Biochemist: The target is a HEPN domain-containing protein from Flavobacteriaceae.

Target sequence: MDFVLHHNPNPKKESSTVNSYKLILLIIDEEHIGQPKEFMSEVFSKMNESVRIDPIHYTLNDVKYRLKHGDNFLSRILTPEKAIYATECLFSSGYCYHPKMYATIKKEWEFRMNRAYYFKDKVDVCDDIYDESARVLLISQSLQQACAGLLNVFWEYKPSYYDLSHLLNLCGNFCNSPKLLLPKKSFRSKRVFHALCHAQYNVNFKSVDDVSIEDSNYAQRLCRRFLEKVANEGEKKLQELESLHREFRVQ

Starting minibinder sequence: MILILNIDGKWLVVDLPDKGGSWRNPDYEADMTIDALERAAERLEDTDPDLAAKIREIVEAAQ

The two are predicted to dock like this:
Amino acid sequence: MDFVLHHNPNPKKESSTVNSYKLILLIIDEEHIGQPKEFMSEVFSKMNESVRIDPIHYTLNDVKYRLKHGDNFLSRILTPEKAIYATECLFSSGYCYHPKMYATIKKEWEFRMNRAYYFKDKVDVCDDIYDESARVLLISQSLQQACAGLLNVFWEYKPSYYDLSHLLNLCGNFCNSPKLLLPKKSFRSKRVFHALCHAQYNVNFKSVDDVSIEDSNYAQRLCRRFLEKVANEGEKKLQELESLHREFRVQ
Amino acid sequence: MILILNIDGKWLVVDLPDKGGSWRNPDYEADMTIDALERAAERLEDTDPDLAAKIREIVEAAQ
């Protein structure tokens, strides 16, 4: 469950040796919390740089509406079996999964993956345009669309916030595809991951292209491998959903 | 107030008193998360002691 590599592993073995934990925190409250990224590094600091939280926010009224109208993401989570402590007024009396949503899930999956490949294909044909920061932005967009496709298929969840590191952390909860992109020990992998996560900022607010062609080529290779892995994982899950849908129609 | 934790793919639903803080405040989010983790570990001690121990490891790391 380690997302962030800490920079200076100390040979002393006391609590300064850092393993980071990742949590997803779904908050149901009346107050809108804004964009998760605004607070994530400060929360990480407050949690001794050891626990990284990726929040998802709903209002109580939105949750009630979604549960009444068959939101499969929330319906699978908000069950009596998963409650440590809860009031009855929030939980439905049963699972509300509805197979007729398969066609919608498939359509959104295809849309997200088609867009992910569209961005990747544009990178593949841009070899006579020398803007490595722009190439990395296109790669980052491709990766975000693929993550959104996975979240749709596995959770039936539509993200409200398209930060790459956030999306990868969410997807890591149900598949191993994000491990391909997460930084490894080398300085290059850390530099490339940072460039992918800050791609829009770098293009919009820097007046220089400081991404090397070696780094953008490395990012492009990671993108190709990531899309292949995502396509395989998502199609496998989609086949499971199709089989479930077929069973419900027969019965 | 309902906080929902995902730990190793397992969803845990924790109902906590509203303490009147703001989720825009990093101290509040950190404190409420630790409170939710501690309550979950206490309730899981007898039914899933391995998960309770892991949650306590996370709480210790956060402090």
């Amino acid at each position: 469950m380690d997302f962030v590599l800490h920079h200076n592993p100390n040979p002393k073995k006391e609590s300064s040796t850092v393993n980071s934990y990742k949590l997803i925190l779904l908050i149901i409250d009346e107050e809108h919390i804004g964009q998760p990224k605004e607070f994530m590094s400060e929360v990480f600091s407050k949690m001794n740089e050891s626990v990284r939280i990726d929040p998802i926010h709903y209002t109580l009224n939105d949750v009630k509406y979604r549960l009444k109208h068959g939101d499969n993401f929330l319906s699978r989570i908000l069950t009596p079996e998963k409650a440590i402590y809860a009031t009855e007024c929030l939980f439905s009396s049963g699972y509300c999964y509805h197979p007729k949503m398969y066609a919608t899930i498939k359509k959104e999956w295809e849309f997200r993956m088609n867009r992910a490949y569209y961005f990747k294909d544009k990178v593949d044909v841009c070899d006579d345009i020398y803007d490595e920061s722009a190439r990395v932005l296109l790669i980052s967009q491709s990766l975000q669309q693929a993550c959104a496709g996975l979240l749709n298929v596995f959770w039936e969840y539509k993200p409200s916030y398209y930060d790459l590191s956030h999306l990868l952390n969410l997807c890591g909860n149900f598949c191993n595809s994000p491990k391909l992109l997460l930084p490894k020990k080398s300085f290059r992998s850390k530099r490339v991951f940072h460039a992918l996560c800050h791609a829009q900022y770098n293009v919009n607010f820097k007046s220089v292209d400081d991404v090397s062609i070696e780094d953008s080529n490395y990012a492009q290779r990671l993108c190709r491998r990531f899309l292949e892995k995502v396509a395989n994982e998502g199609e496998k899950k989609l086949q499971e959903l199709e089989s479930l849908h077929r069973e419900f129609r027969v019965q | 107030m309902i906080l929902i934790l995902n730990i190793d793919g397992k969803w845990l639903v924790v109902d906590l008193p509203d303490k009147g803080g703001s989720w825009r405040n990093p101290d509040y989010e950190a404190d409420m998360t630790i409170d939710a983790l501690e309550r979950a570990a206490e309730r899981l001690e007898d039914t899933d002691p391995d998960l309770a121990a892991k949650i306590r490891e996370i709480v210790e790391a956060a402090q």

Structural biologist: All the structures and binding outcomes we discuss are computed predictions, not measurements.

Biochemist: What does R24I/A30Y do to the starting binder?

Structural biologist: It is predicted to be deleterious. Binder loop residue Arg24 rests on target Phe39, which isoleucine hardly reaches. In the binder's first helix, Tyr30 keeps alanine's contact with target Met47 and adds Lys46, but binder Pro26 and Ile34 lose target Val43 and Met47, respectively. The ring may crowd its neighbours away.

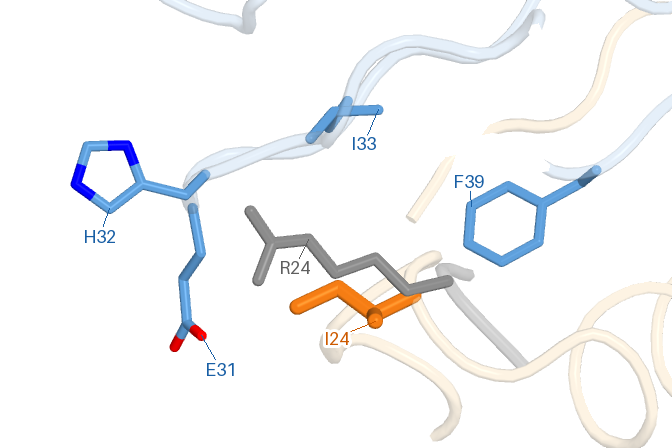
R24I beside target Glu31, His32, Ile33 and Phe39, with the old side chain gray, the new one orange and target residues blue. These views use one predicted model apiece and draw its polar contacts as dashes; only those that persist from model to model count as bonds in the text.

Biochemist: How about G9L/W23G?

Structural biologist: That candidate comes out behind in the prediction. Both are binder loop positions, and Leu9 finds no lasting partner. Glycine removes Trp23's packing against target Ile27, Asp29 and Ile33, along with its hydrogen bond to Asp29. The binder shifts, perhaps for want of that anchor.

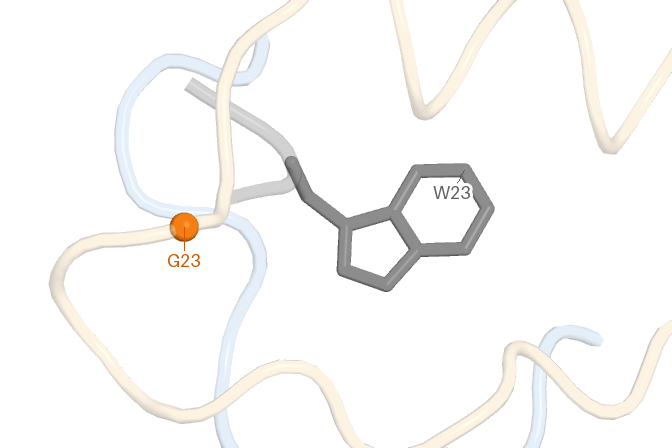
W23G, with the old binder overlaid on the new pose and no target residue near enough to draw.

Biochemist: And W23F/I58E?

Structural biologist: It is predicted to be very harmful. The binder cannot be placed reliably, so only the old contacts offer clues. Phenylalanine lacks tryptophan's hydrogen-bond donor for target Asp29, while glutamate puts a charge where Ile58, in the binder's second helix, meets hydrophobic target Tyr21, Leu23 and Val51.

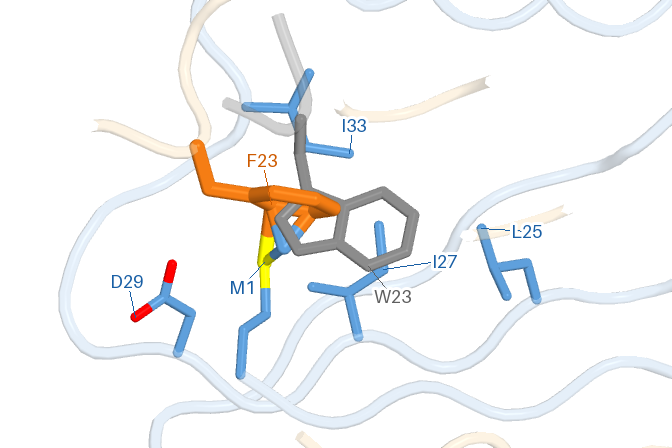
W23F near target Leu25, Ile27, Asp29 and Ile33.

Biochemist: What happens with I4V/W11S?

Structural biologist: This falls far behind in the prediction, with no trustworthy pose. On the binder's first strand, Ile4 contacts target Leu26, Ile77 and Leu78; on its second, Trp11 covers target Ile24, Phe73, Ile77, Lys82 and Trp155. Shrinking both probably leaves this largely nonpolar surface underfilled.

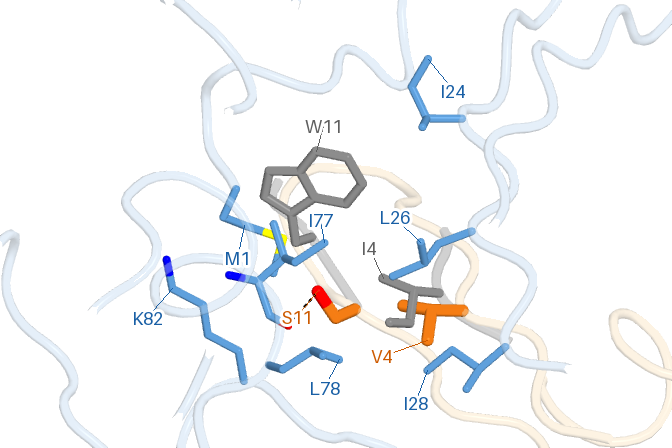
I4V/W11S with target Ile24, Leu26, Ile77, Leu78 and Lys82.

Biochemist: What about N25D/E29T?

Structural biologist: The pair is predicted to be highly beneficial and becomes the incumbent. In the binder's first helix, Thr29 retains glutamate's contact with target Val43 and adds Phe39; a small, uncharged side chain plausibly suits them better. Binder Trp23 also gains target Leu25, although binder Ile2 loses target Ile28. Asp25, in the binder's loop, has no persistent target contact but might stabilize the helix's start, so neither change gets sole credit.

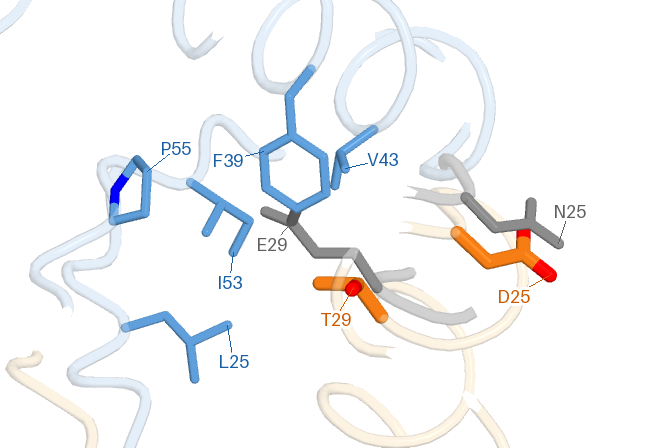
N25D/E29T with target Leu25, Phe39, Val43 and Ile53.

Biochemist: With those carried forward, how does I7L/A62L fare?

Structural biologist: It is predicted to bind much more weakly. Leu7 on the binder's first strand adds target Leu5 to Leu23, and Leu62 on its second helix adds target Val51 to Met47. However, binder Ile58 loses Val51 and binder Ala61 loses target Tyr21, suggesting that extra bulk displaces existing packing.

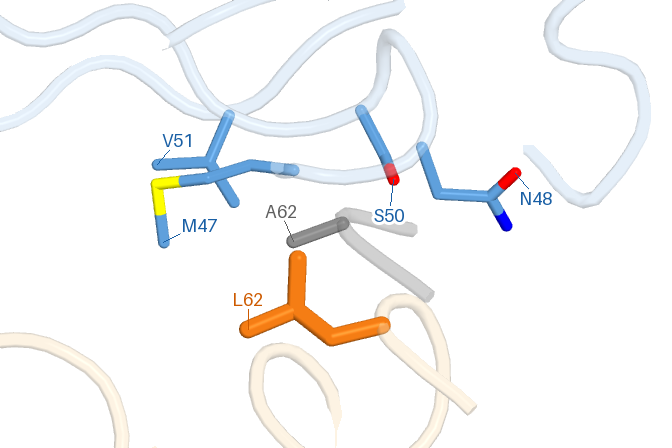
A62L beside target Met47, Asn48, Ser50 and Val51.

Biochemist: And T29I/A40M?

Structural biologist: These first-helix changes are predicted to be harmful. Binder Ile29 keeps target Phe39 but loses Val43, while binder Met40 settles against target Ile84, which alanine only grazes. Binder Trp23 loses target Leu25 but hydrogen-bonds to Asp29. These mixed contacts give no clear explanation.

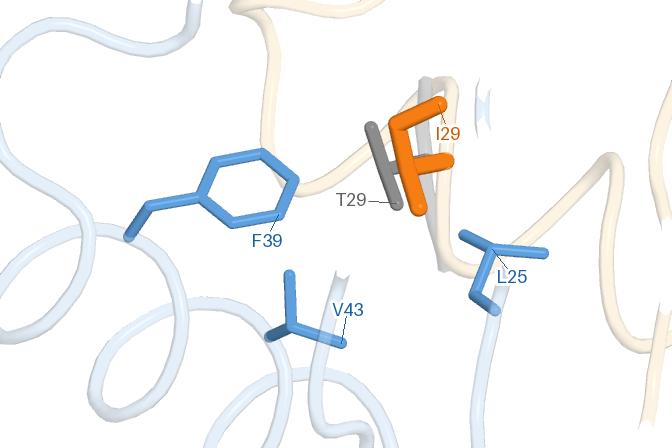
T29I near target Leu25, Phe39 and Val43.

Biochemist: What comes of R24N/T33F?

Structural biologist: It comes out far behind in the prediction. Binder Asn24 trades arginine's salt bridge with target Glu31 for hydrogen bonds to that residue and the nearby backbone. In the binder's first helix, Phe33 extends threonine's contacts with target Met47 and Ile53 to Leu23, Leu25 and Val51, but binder Leu37 loses Leu23. Crowding or the lost charge pair could be responsible.

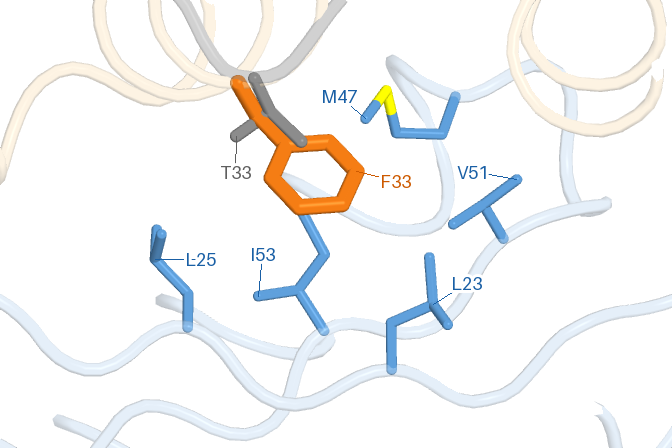
T33F among target Leu23, Leu25, Met47, Val51 and Ile53.

Biochemist: How does W11F/T33I compare?

Structural biologist: It is predicted to bind more tightly and takes over as the incumbent. Binder Ile33 keeps target Met47 and Ile53 and adds Leu25; replacing a hydroxyl with hydrocarbon probably suits this patch. Binder Phe11 covers less than tryptophan, retaining target Ile77 and Lys82. The pose also shifts, so binder Ile2 replaces Ile4 as the backbone partner of target Leu26. The changes' separate contributions are unresolved.

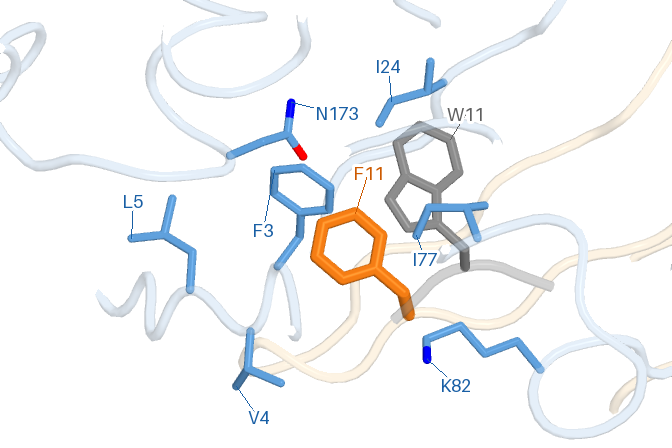
W11F near target Ile24, Ile77, Lys82 and Asn173.

Biochemist: Building on that, what does L37F/R39K do?

Structural biologist: It is predicted to be deleterious. In the binder's first helix, Phe37 meets target Tyr21 instead of Leu23, while Lys39 preserves arginine's contact with target Tyr85. Binder Asn6 and Asp8 lose their backbone hydrogen bonds to target Lys22 and Ser20, so frayed strand pairing may be the cost.

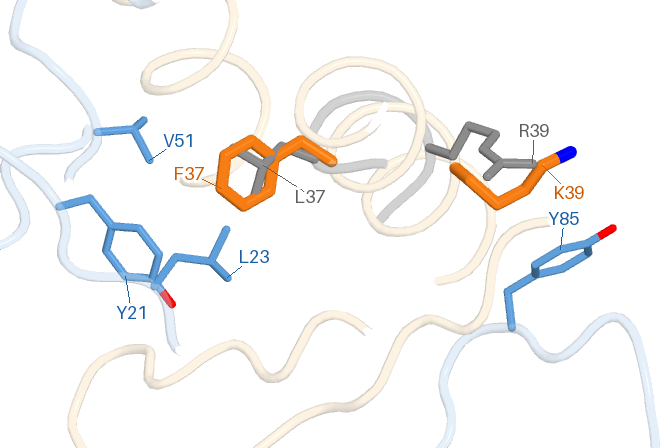
L37F/R39K with target Tyr21, Leu23, Val51 and Tyr85.

Biochemist: And I7V/A40R?

Structural biologist: The prediction puts it behind the incumbent. Binder Val7 loses isoleucine's faint contact with target Ser20 and Tyr21. Binder Arg40 stays on target Ile84 and hydrogen-bonds to the Lys82 backbone. The binder moves, though, and losing its pairing with target Lys22 and Ser20 may outweigh that addition.

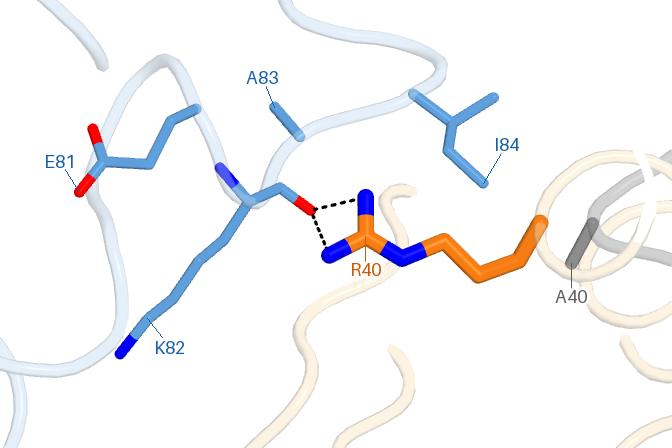
A40R beside target Glu81, Lys82, Ala83 and Ile84.

Biochemist: What about V14F/P26V?

Structural biologist: Much weaker binding is predicted. Val14 on the binder's second strand sits against target Ile84, whereas phenylalanine merely brushes Tyr85. Binder Val26 adds target Phe39 and Lys46 to Glu42 and Val43, but gives up proline's rigidity at the helix's start. Either change could disturb the fit.

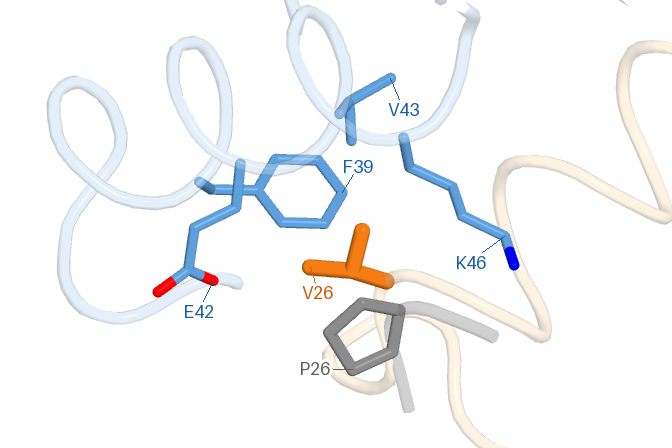
P26V with target Phe39, Glu42, Val43 and Lys46.

Biochemist: How does P26W/I33Y turn out?

Structural biologist: It is predicted to be strongly deleterious, and no dependable complex emerges. Binder Pro26 lies against target Glu42 and Val43, and binder Ile33 against target Leu25, Met47 and Ile53. Large rings may overfill these sites, and tyrosine would bring a hydroxyl into nonpolar surroundings.

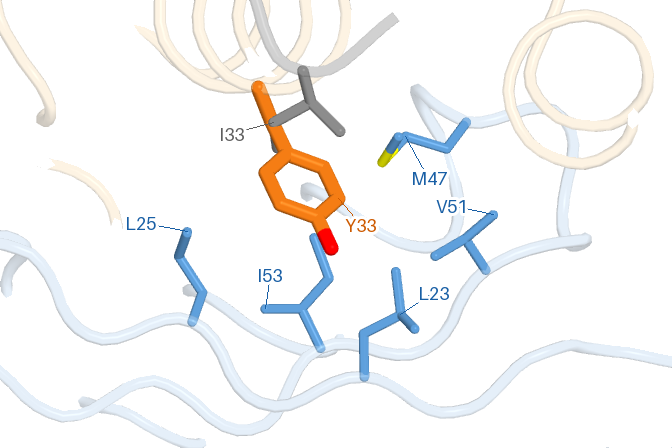
I33Y among target Leu23, Leu25, Met47, Val51 and Ile53.

Biochemist: And N6S/V13H?

Structural biologist: That candidate is predicted to bind more weakly. On the binder's first strand, Ser6 contacts target His6 and His7, replacing asparagine's hydrogen bonds to Lys22 and Asn173. On its second, His13 keeps the backbone pairing and adds hydrogen bonds, but loses valine's packing with target Ile77 and Phe91. A polar ring may suit that hydrophobic site less well.

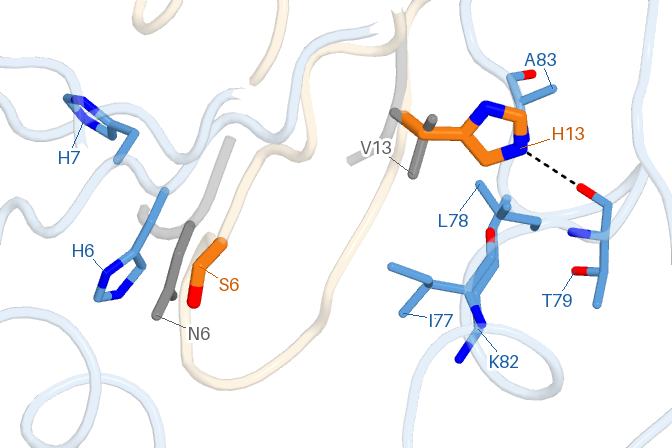
N6S/V13H near target His6, His7, Ile77, Leu78 and Lys82.

Biochemist: What is the result for L37F/R39M?

Structural biologist: It lands far behind in the prediction. Binder Phe37 keeps target Leu23 this time, and binder Met39 keeps target Tyr85, so local contacts don't explain the large drop. Elsewhere, pairing with target Lys22 and Ser20 disappears, and binder Ile2 leaves target Leu78.

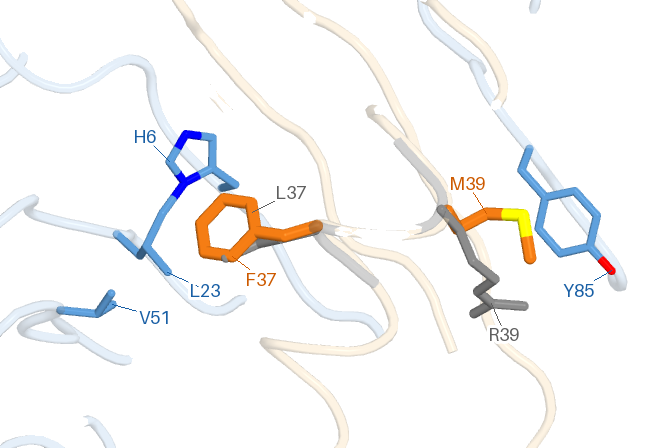
L37F/R39M with target His6, Leu23, Val51 and Tyr85.

Biochemist: How about F11L/Q63T?

Structural biologist: It is predicted to be harmful. Binder Leu11 loses target Ile77 and scarcely reaches Lys82, suggesting that an aromatic ring spans this site better. At the binder's tail, Thr63 gives up only a marginal contact with target Asn48. Pairing with target Lys22 and Ser20 is lost again.

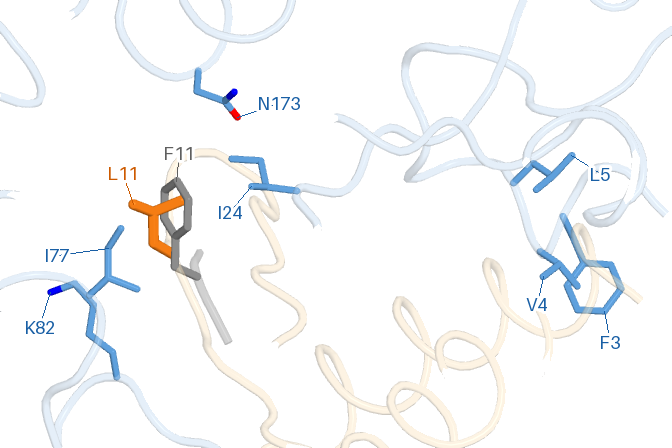
F11L near target Ile24, Ile77, Lys82 and Asn173.

Biochemist: And L3W/L44F?

Structural biologist: The pair comes out behind in the prediction. Trp3 on the binder's first strand reaches target Leu25, where leucine only skims Leu23 and Ile24. Phe44 on its first helix keeps target Ile84. Accommodating the rings may cost the pairing with target Lys22 and Ser20, although that vanishes in so many candidates that it may simply be fragile.

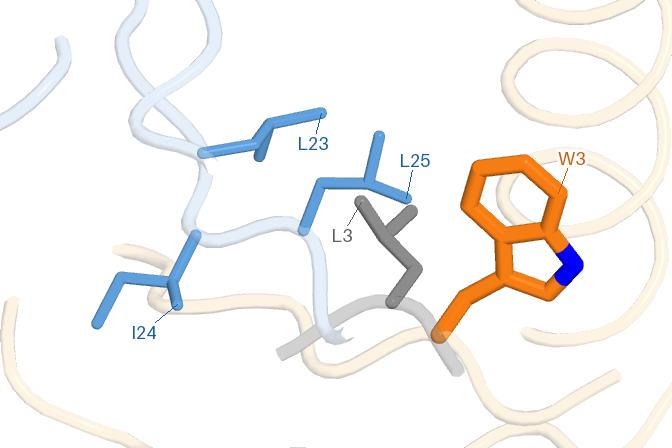
L3W beside target Leu23, Ile24 and Leu25.

Biochemist: What does L3I/A62I do?

Structural biologist: It is predicted to be very harmful. Binder Ile3 makes only glancing contacts, and binder Ile62 meets target Met47 and Val51, as alanine already does. The pose shifts, separating binder Met1 from target Leu25 and binder Ile2 from target Leu26. As with leucine, bulk at position 62 may push the binder out of place.

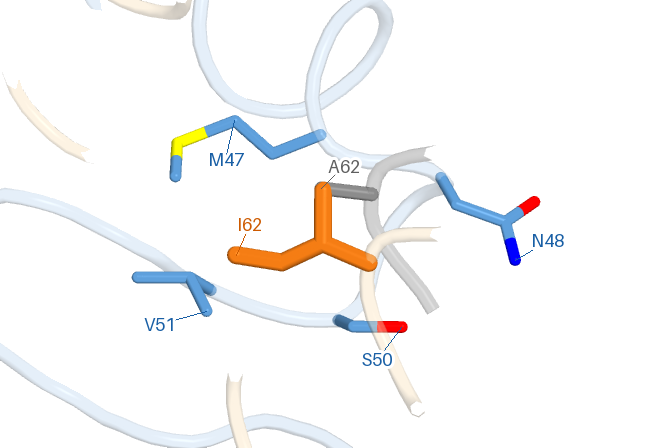
A62I beside target Met47, Asn48, Ser50 and Val51.

Biochemist: Which design is best overall?

Structural biologist: The incumbent carrying W11F/N25D/E29T/T33I. It comes out far ahead of the start in the prediction, with a confidently modelled interface.

Its sequence: MILILNIDGKFLVVDLPDKGGSWRDPDYTADMIIDALERAAERLEDTDPDLAAKIREIVEAAQ

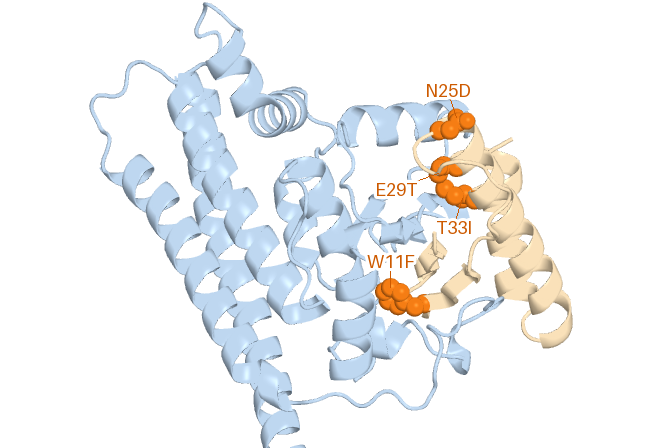
The whole final complex, with the target pale blue, the binder pale orange and side chains that differ from the start as orange spheres.

Biochemist: So what does this target want from a binder?

Structural biologist: The predictions favor backbone pairing supported by closely fitted hydrophobic side chains. Binder Ile2, Ile4, Asn6 and Asp8 pair with target Leu26, Ile24, Lys22 and Ser20, while binder Val13 and Asp15 pair along target Lys82 to Tyr85. Nonpolar Ile4, Phe11 and Val13 on the binder cover the area around target Ile77.

Along the binder's helices, they favor compact Pro26 and Thr29 near target Val43 and Phe39, and aliphatic Ile33, Leu37 and Ile58 over the patch around target Leu23, Met47 and Val51, with a small Ala62. Binder Trp23 supplies both packing and a hydrogen bond, while binder Arg24 and Asp27 complement the charges of target Asp29, Glu31 and Lys46.

Because the changes come in pairs, single-position lessons remain inferences. Still, the predictions favor avoiding aromatics at binder positions 33 and 37, bulk at 26 and 62, loss of the ring at 11 or the tryptophan at 23, and polar residues at 13 and 58. Added contacts often accompany weaker predicted binding when existing packing or strand pairing is lost.